# Fitting a minibinder to a crAss001_48 related protein

How does a binder cover a greasy surface while accommodating the polar groups within and around it? This helical site on a crAss001_48 related protein from Serratia mixes aliphatic side chains and tyrosines with glutamine and charged residues.

Target sequence: MTPLTPQEPYQLRVTDERNQLAEKLQNLKGFITGPAFKSLAQYDKTLLNLQAEVMSDYLAILNKRISRFS

Starting minibinder, 93 residues: SEPTSATIRRRARQFLSVVRKGNASPSIAFDLLEQYIHLSYALVADEDLSEETARERNAKLDEAERELKSYDPKKISRAETIGIIDKLKEILS

Folding the sequences together gives this model.
């Protein structure tokens, strides 16, 4: 698929970083709802939820940067 | 509303303090610290920092990432985890 607007190489790298992060976050959210998560120690459950929040904040920064490319 | 970079920075420091107090499974601690390093790079790039300040923070993040990656994700100790947390909290101050 050809993009509608040309992008600088740095912009493509940020977009790829965001897409990879979004995939990893979706996988983590899926794990958190699953049976292996339920068997973890409570502190590990807390940390995985914190990881999802960190990744969401990181994604928000990347999305903001991408929105400014056009 | 969407969080600002300042809000995200403050929240990251608070969460790192939570991580510091407990005893996480090594791989969970490793992955979480790696995400905080990546978030920190993104914050440096997003904030209106002087070139000198941004370069200094990126150099400290490079050192923290190199140190983290020198550890085995399955065997990182609590002391090693705390060391990286303390570096990140200083960078995010």
């Amino acid at each position: 698929m050809t993009p509608l607007t040309p992008q600088e190489p740095y912009q493509l790298r940020v977009t790829d970083e965001r897409n990879q992060l979004a995939e990893k976050l979706q996988n983590l959210k899926g794990f958190i709802t699953g049976p292996a998560f339920k068997s973890l120690a409570q502190y590990d459950k807390t940390l995985l939820n914190l990881q999802a929040e960190v990744m969401s904040d990181y994604l928000a920064i990347l999305n903001k940067r991408i929105s400014r490319f056009s | 509303s969407e969080p600002t970079s300042a809000t995200i920075r403050r929240r990251a420091r608070q969460f790192l303090s939570v991580v510091r107090k407990g005893n996480a499974s090594p791989s969970i601690a490793f992955d979480l610290l790696e995400q905080y390093i990546h978030l920190s790079y993104a914050l440096v790039a997003d904030e209106d920092l002087s070139e000198e300040t941004a370069r200094e923070r990126n150099a400290k993040l490079d050192e923290a990432e190199r140190e983290l990656k020198s550890y085995d994700p399955k065997k990182i100790s609590r002391a090693e985890t705390i060391g990286i947390i303390d570096k990140l909290k200083e960078i995010l101050s």

Every structure and binding outcome described here is computed, not measured. Each design applies swaps to the current lead, the best binder so far. Swapped residues always belong to the binder.

## V19L + L43A + D46E

Problem: V19 contacts target Y43 and L47. L43 and D46 touch target I61, and D46 forms salt bridges with target K64 and R68. What follows from resizing all three?

Solution: The design scores far below the start. The model cannot place it reliably, so no contacts explain the drop.

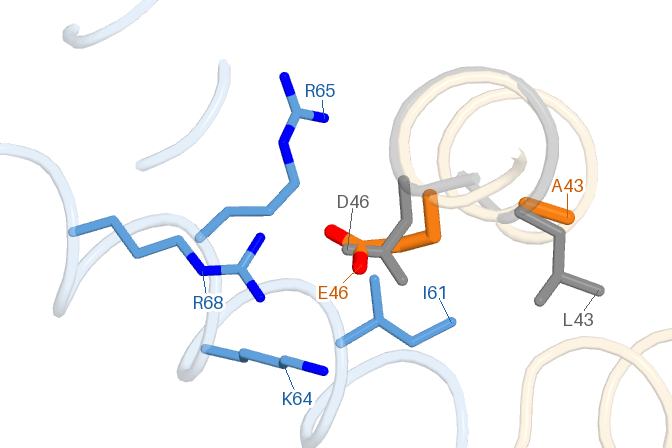
D46E and L43A near target I61, K64 and R68, with old side chains gray, new ones orange and target residues blue. These views use one predicted model apiece and draw its polar contacts as dashes; some don't hold up in repeat predictions, and the text doesn't count them.

## K21L + L32Y + H38V

Problem: K21 grazes target Y43, L32 meets target L47 and Q51, and H38 rests on target Y58. How do leucine, tyrosine and valine compare?

Solution: Together they are predicted to impair binding greatly. No reliable complex emerges, and the cause remains unclear.

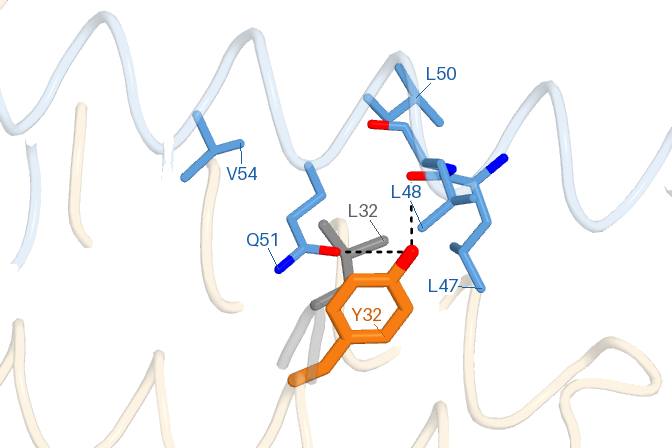
L32Y near target L47, L50 and Q51.

## L32N

Problem: L32, on the binder's second helix, touches both nonpolar L47 and polar Q51 on the target. What does asparagine do here?

Solution: It is predicted to improve binding, and this design becomes the current lead. N32 still touches target L47 and adds hydrogen bonds to its backbone and to target Q51, while binder F15 gains target V54. The amide probably helps by satisfying polar groups that leucine can only cover.

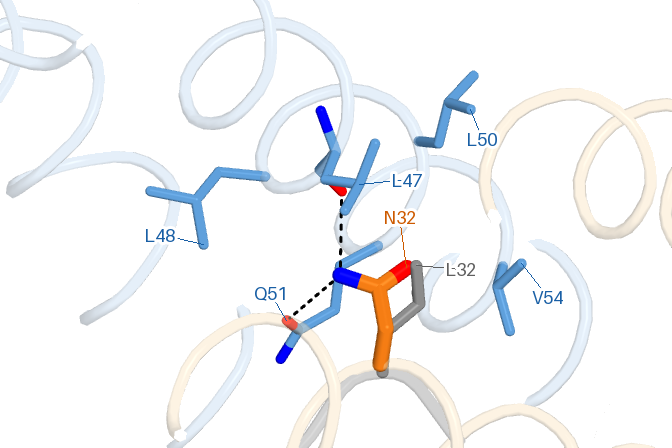
L32N beside target L47, Q51 and V54.

## L39V

Problem: L39 lies against target V54, D57 and Y58. Does the shorter valine make a difference?

Solution: By the model, binding becomes much less likely, with no dependable placement. Valine branches close to the backbone and may lack the reach to fill this space.

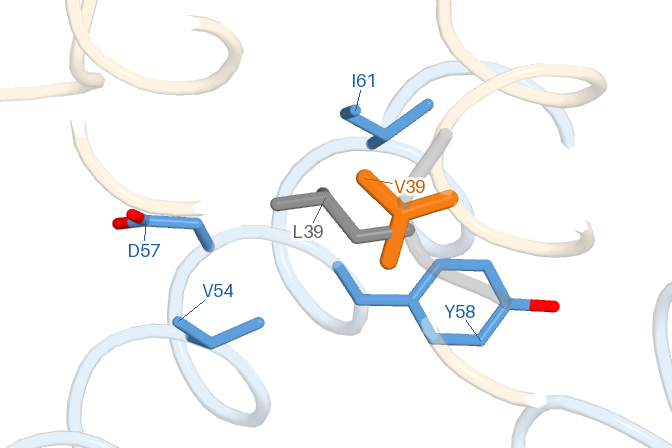
L39V among target V54, D57 and Y58.

## A42E

Problem: A42 touches target Y58 and I61. What happens when glutamate replaces it?

Solution: The design scores far below the current lead. Its position on the target is uncertain, but a larger, charged group plausibly fits poorly against these hydrophobic neighbors.

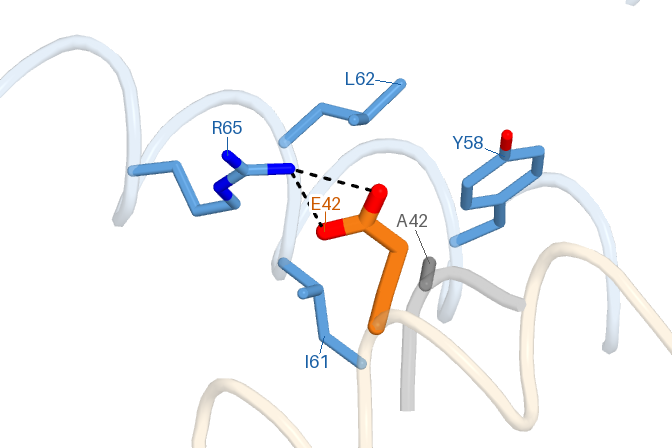
A42E near target Y58, I61 and L62.

## N32L + Q35V + H38R

Problem: N32 hydrogen-bonds to target L47 and Q51, Q35 touches target Q51 and M55, and H38 meets target Y58. How does this trio of swaps fare?

Solution: Predicted binding is essentially unchanged, so the current lead stays. L32 contacts target L47, L50, Q51 and V54, V35 meets target V54 and M55, and R38 keeps target Y58. Added nonpolar contact may offset the lost hydrogen bonds.

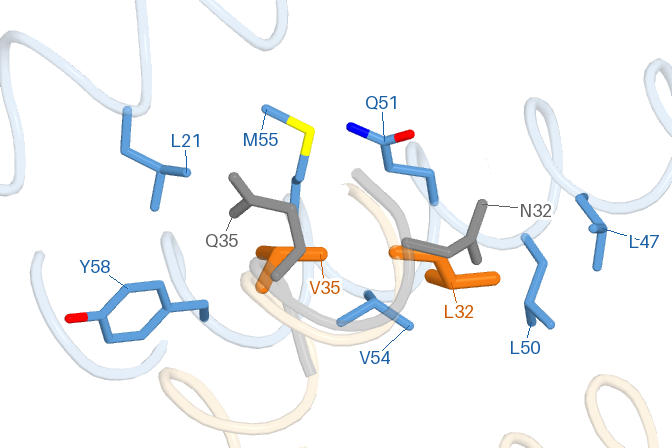
N32L and Q35V near target L47, Q51, V54 and M55.

## I28L

Problem: I28 nestles against target D44, L47 and L48. Does its isomer behave differently?

Solution: Leucine is predicted to impair binding sharply. It keeps those neighbors, but binder S25 loses its hydrogen bonds to target D44, and binder Q35 leaves target Q51. Different branching may displace the adjacent binder loop.

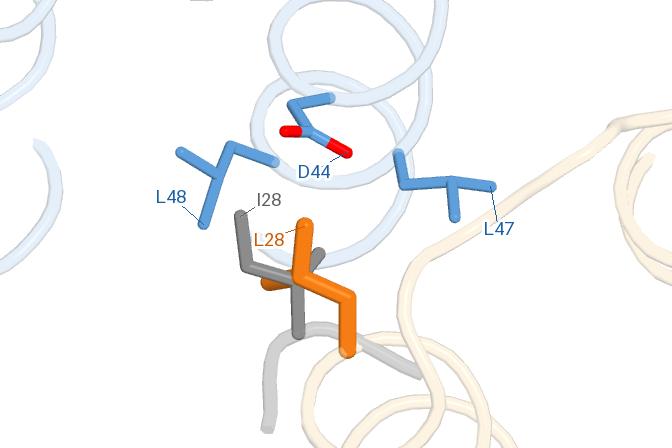
I28L beside target D44, L47 and L48.

## R11K + I28V + L43I

Problem: R11 forms a salt bridge with target D57, I28 meets target D44, L47 and L48, and L43 touches target I61. What do three conservative swaps bring?

Solution: The design scores below the current lead. K11 and V28 keep the same partners, while I43 only brushes target I61. Looser packing may contribute, though no swap is isolated.

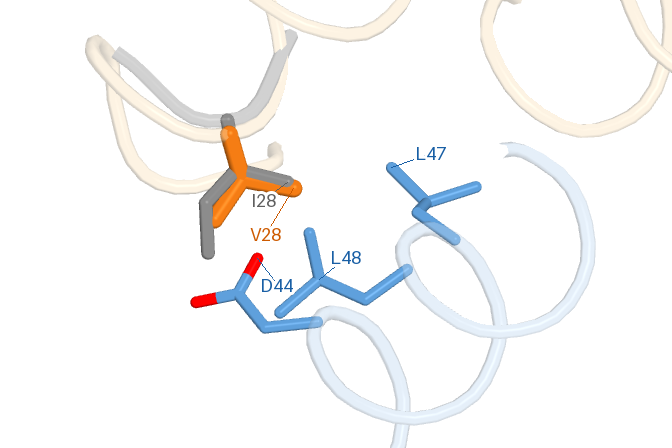
I28V beside target D44, L47 and L48.

## I8R

Problem: I8, on the first helix, lies against target D57 and I61. What if it becomes arginine?

Solution: The model finds binding far less likely. R8 keeps both neighbors and forms a salt bridge with target D57, but binder V19 loses its hydrogen bond to target Y43, and binder A24 loses contact there too. Accommodating arginine may disturb the helix's far end.

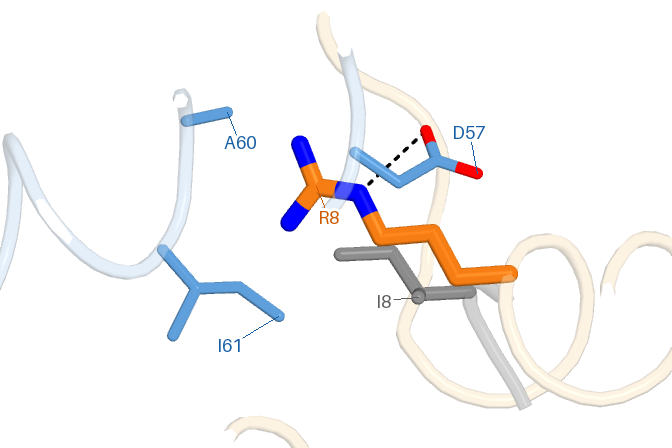
I8R near target D57, A60 and I61.

## Q35L + D46F + E90A

Problem: Q35 touches target Q51 and M55, D46 meets target I61 and pairs with target K64, and E90, on the fourth helix, has no lasting target contact. What comes of making all three nonpolar?

Solution: The design scores above the current lead and replaces it, retaining N32. L35 adds target V54 and Y58. F46 lies against target I61, K64, R65 and R68, with a backbone hydrogen bond to R68, while A90 stays out of contact. Broader hydrophobic coverage, including the carbon stems of lysine and arginine, probably helps, though credit cannot be divided.

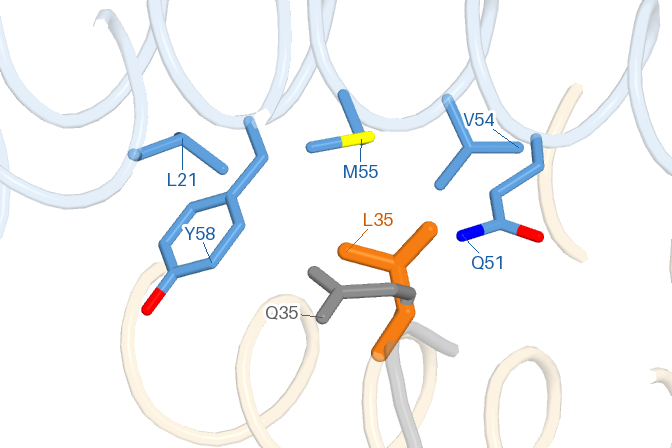
Q35L among target Q51, V54, M55 and Y58.

## N32L + L35Y + L39V

Problem: N32 now hydrogen-bonds only to target Q51, L35 spans target Q51, V54, M55 and Y58, and L39 touches target Y58. How does this central stretch respond to the swaps?

Solution: They are predicted to impair binding severely. The binder shifts: L32 touches target Q51 without a hydrogen bond, Y35 trades target V54 and Y58 for target L21 and K24, and V39 hardly reaches target Y58. L39V is a likely contributor, given its earlier result alone.

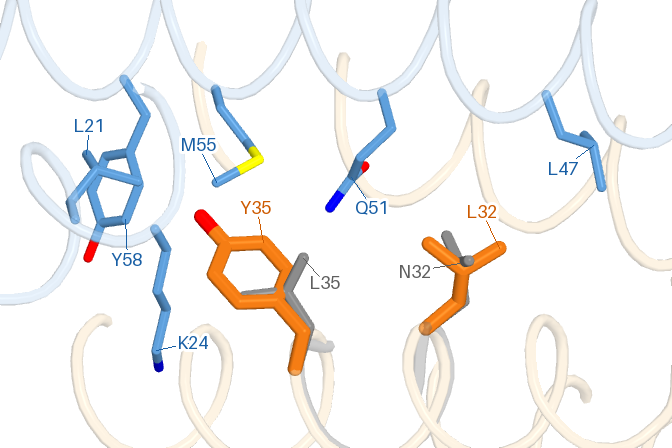
L35Y and N32L near target L21, K24, Q51 and M55, with the old binder overlaid on the new pose.

## V18L + S25K + H38L

Problem: V18 touches target L50 and bonds through its backbone to target Y43. Loop residue S25 hydrogen-bonds to target D44, and H38 meets target Y58. What do their replacements do?

Solution: This design falls far below the current lead. L18 keeps its backbone bond but exchanges target L50 for L47, L38 retains target Y58, and K25 finds no stable partner. Losing the serine's hydrogen bonds is one plausible cause.

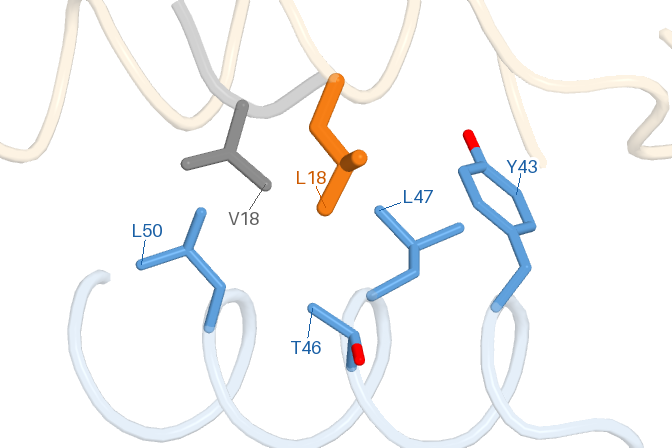
V18L near target Y43, L47 and L50.

## F15Y + R20Y + L39E

Problem: F15 covers target L50, E53 and V54, R20 skims target Y43, and L39 touches target Y58. How do two tyrosines and a glutamate fare?

Solution: Binding is much less likely by the model, which settles on no trustworthy arrangement. Glutamate near target D57 may be repelled, but the tyrosines could also matter.

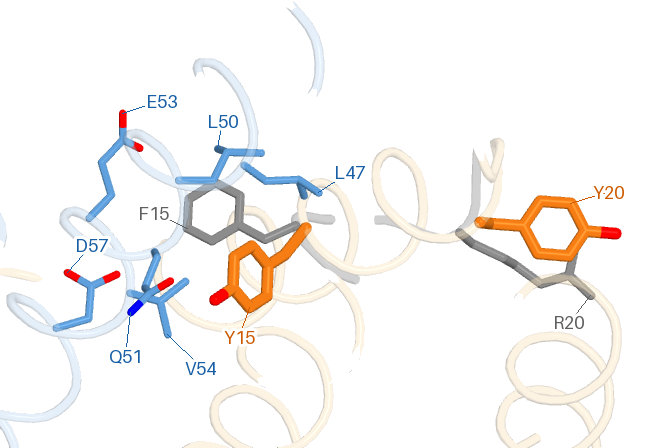
F15Y and R20Y with target L47, L50, E53 and V54.

## A42L

Problem: A42 now touches just target Y58. What does a larger hydrophobic side chain change?

Solution: The design scores far below the current lead. L42 adds target I61 and L62, yet binder P3, F15 and V18 lose their links to target K64, E53 and L50, respectively. As with glutamate, extra bulk may disrupt the close fit between helices.

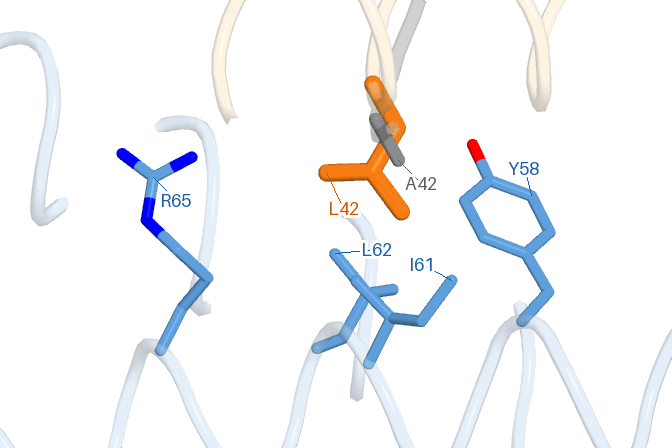
A42L near target Y58, I61 and L62.

## D31H + L35H + F46W

Problem: D31 grazes target Q51, L35 spans target Q51, V54, M55 and Y58, and F46 covers target I61 and its basic neighbors. What follows from placing nitrogen-containing rings at all three?

Solution: The combination is predicted to impair binding. H31 remains marginal, H35 misses target V54 and Y58, and W46 keeps its neighbors but lacks the backbone bond to target R68. Either loss could contribute.

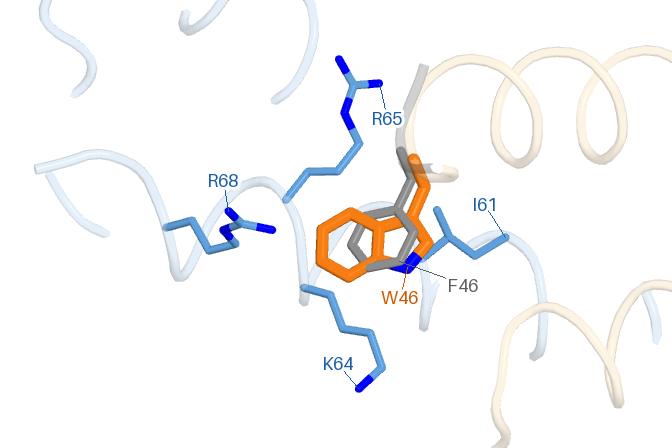
F46W beside target I61, K64, R65 and R68.

## R11N + K21V + H38Y

Problem: R11 pairs with target D57, K21 brushes target Y43, and H38 rests on target Y58. How do asparagine, valine and tyrosine compare?

Solution: By the model, this design is less likely to bind. V21 and Y38 keep similar contacts, but the short, neutral N11 loses the salt bridge, a plausible though unisolated cause.

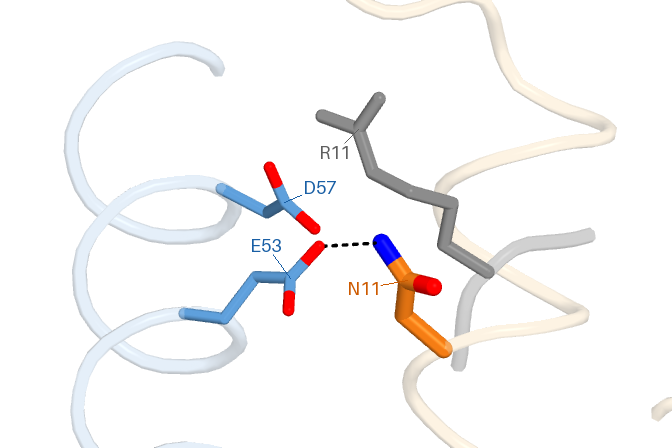
R11N near target E53 and D57.

## L32N + Q35L + D46F + E90A

The best design overall carries these four swaps and scores far above the start, with a confidently predicted interface.

Final sequence: SEPTSATIRRRARQFLSVVRKGNASPSIAFDNLELYIHLSYALVAFEDLSEETARERNAKLDEAERELKSYDPKKISRAETIGIIDKLKAILS

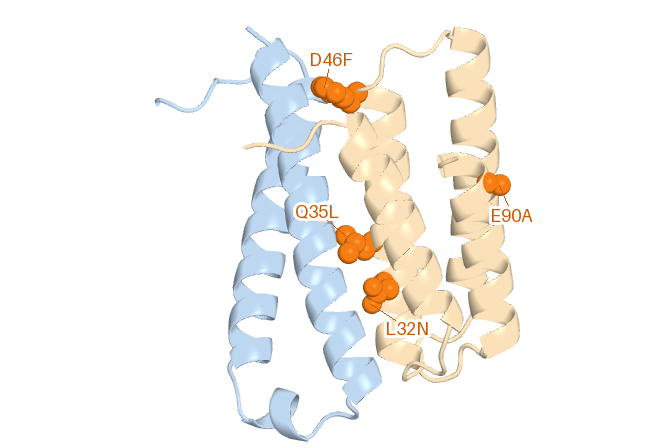
The final complex, with the target pale blue, the binder pale orange and side chains that differ from the start as orange spheres.

The predictions favor a hydrophobic binder face built from I8, F15, I28, L35 and L39, with F46 against target I61 and the basic side chains beyond it. Support for L35 and F46 comes only from combined swaps. Favored polar partners are R11 for target D57, S25 for target D44 and N32 for target Q51, although leucine at binder position 32 scores similarly alongside V35 and R38.

Shape appears to matter as much as chemistry. The predictions favor keeping binder position 42 small and avoiding arginine at 8, leucine at 28 and valine at 39. They also argue against gaining a local contact at the cost of hydrogen bonds at the ends of the site, around target Y43, D44 and K64.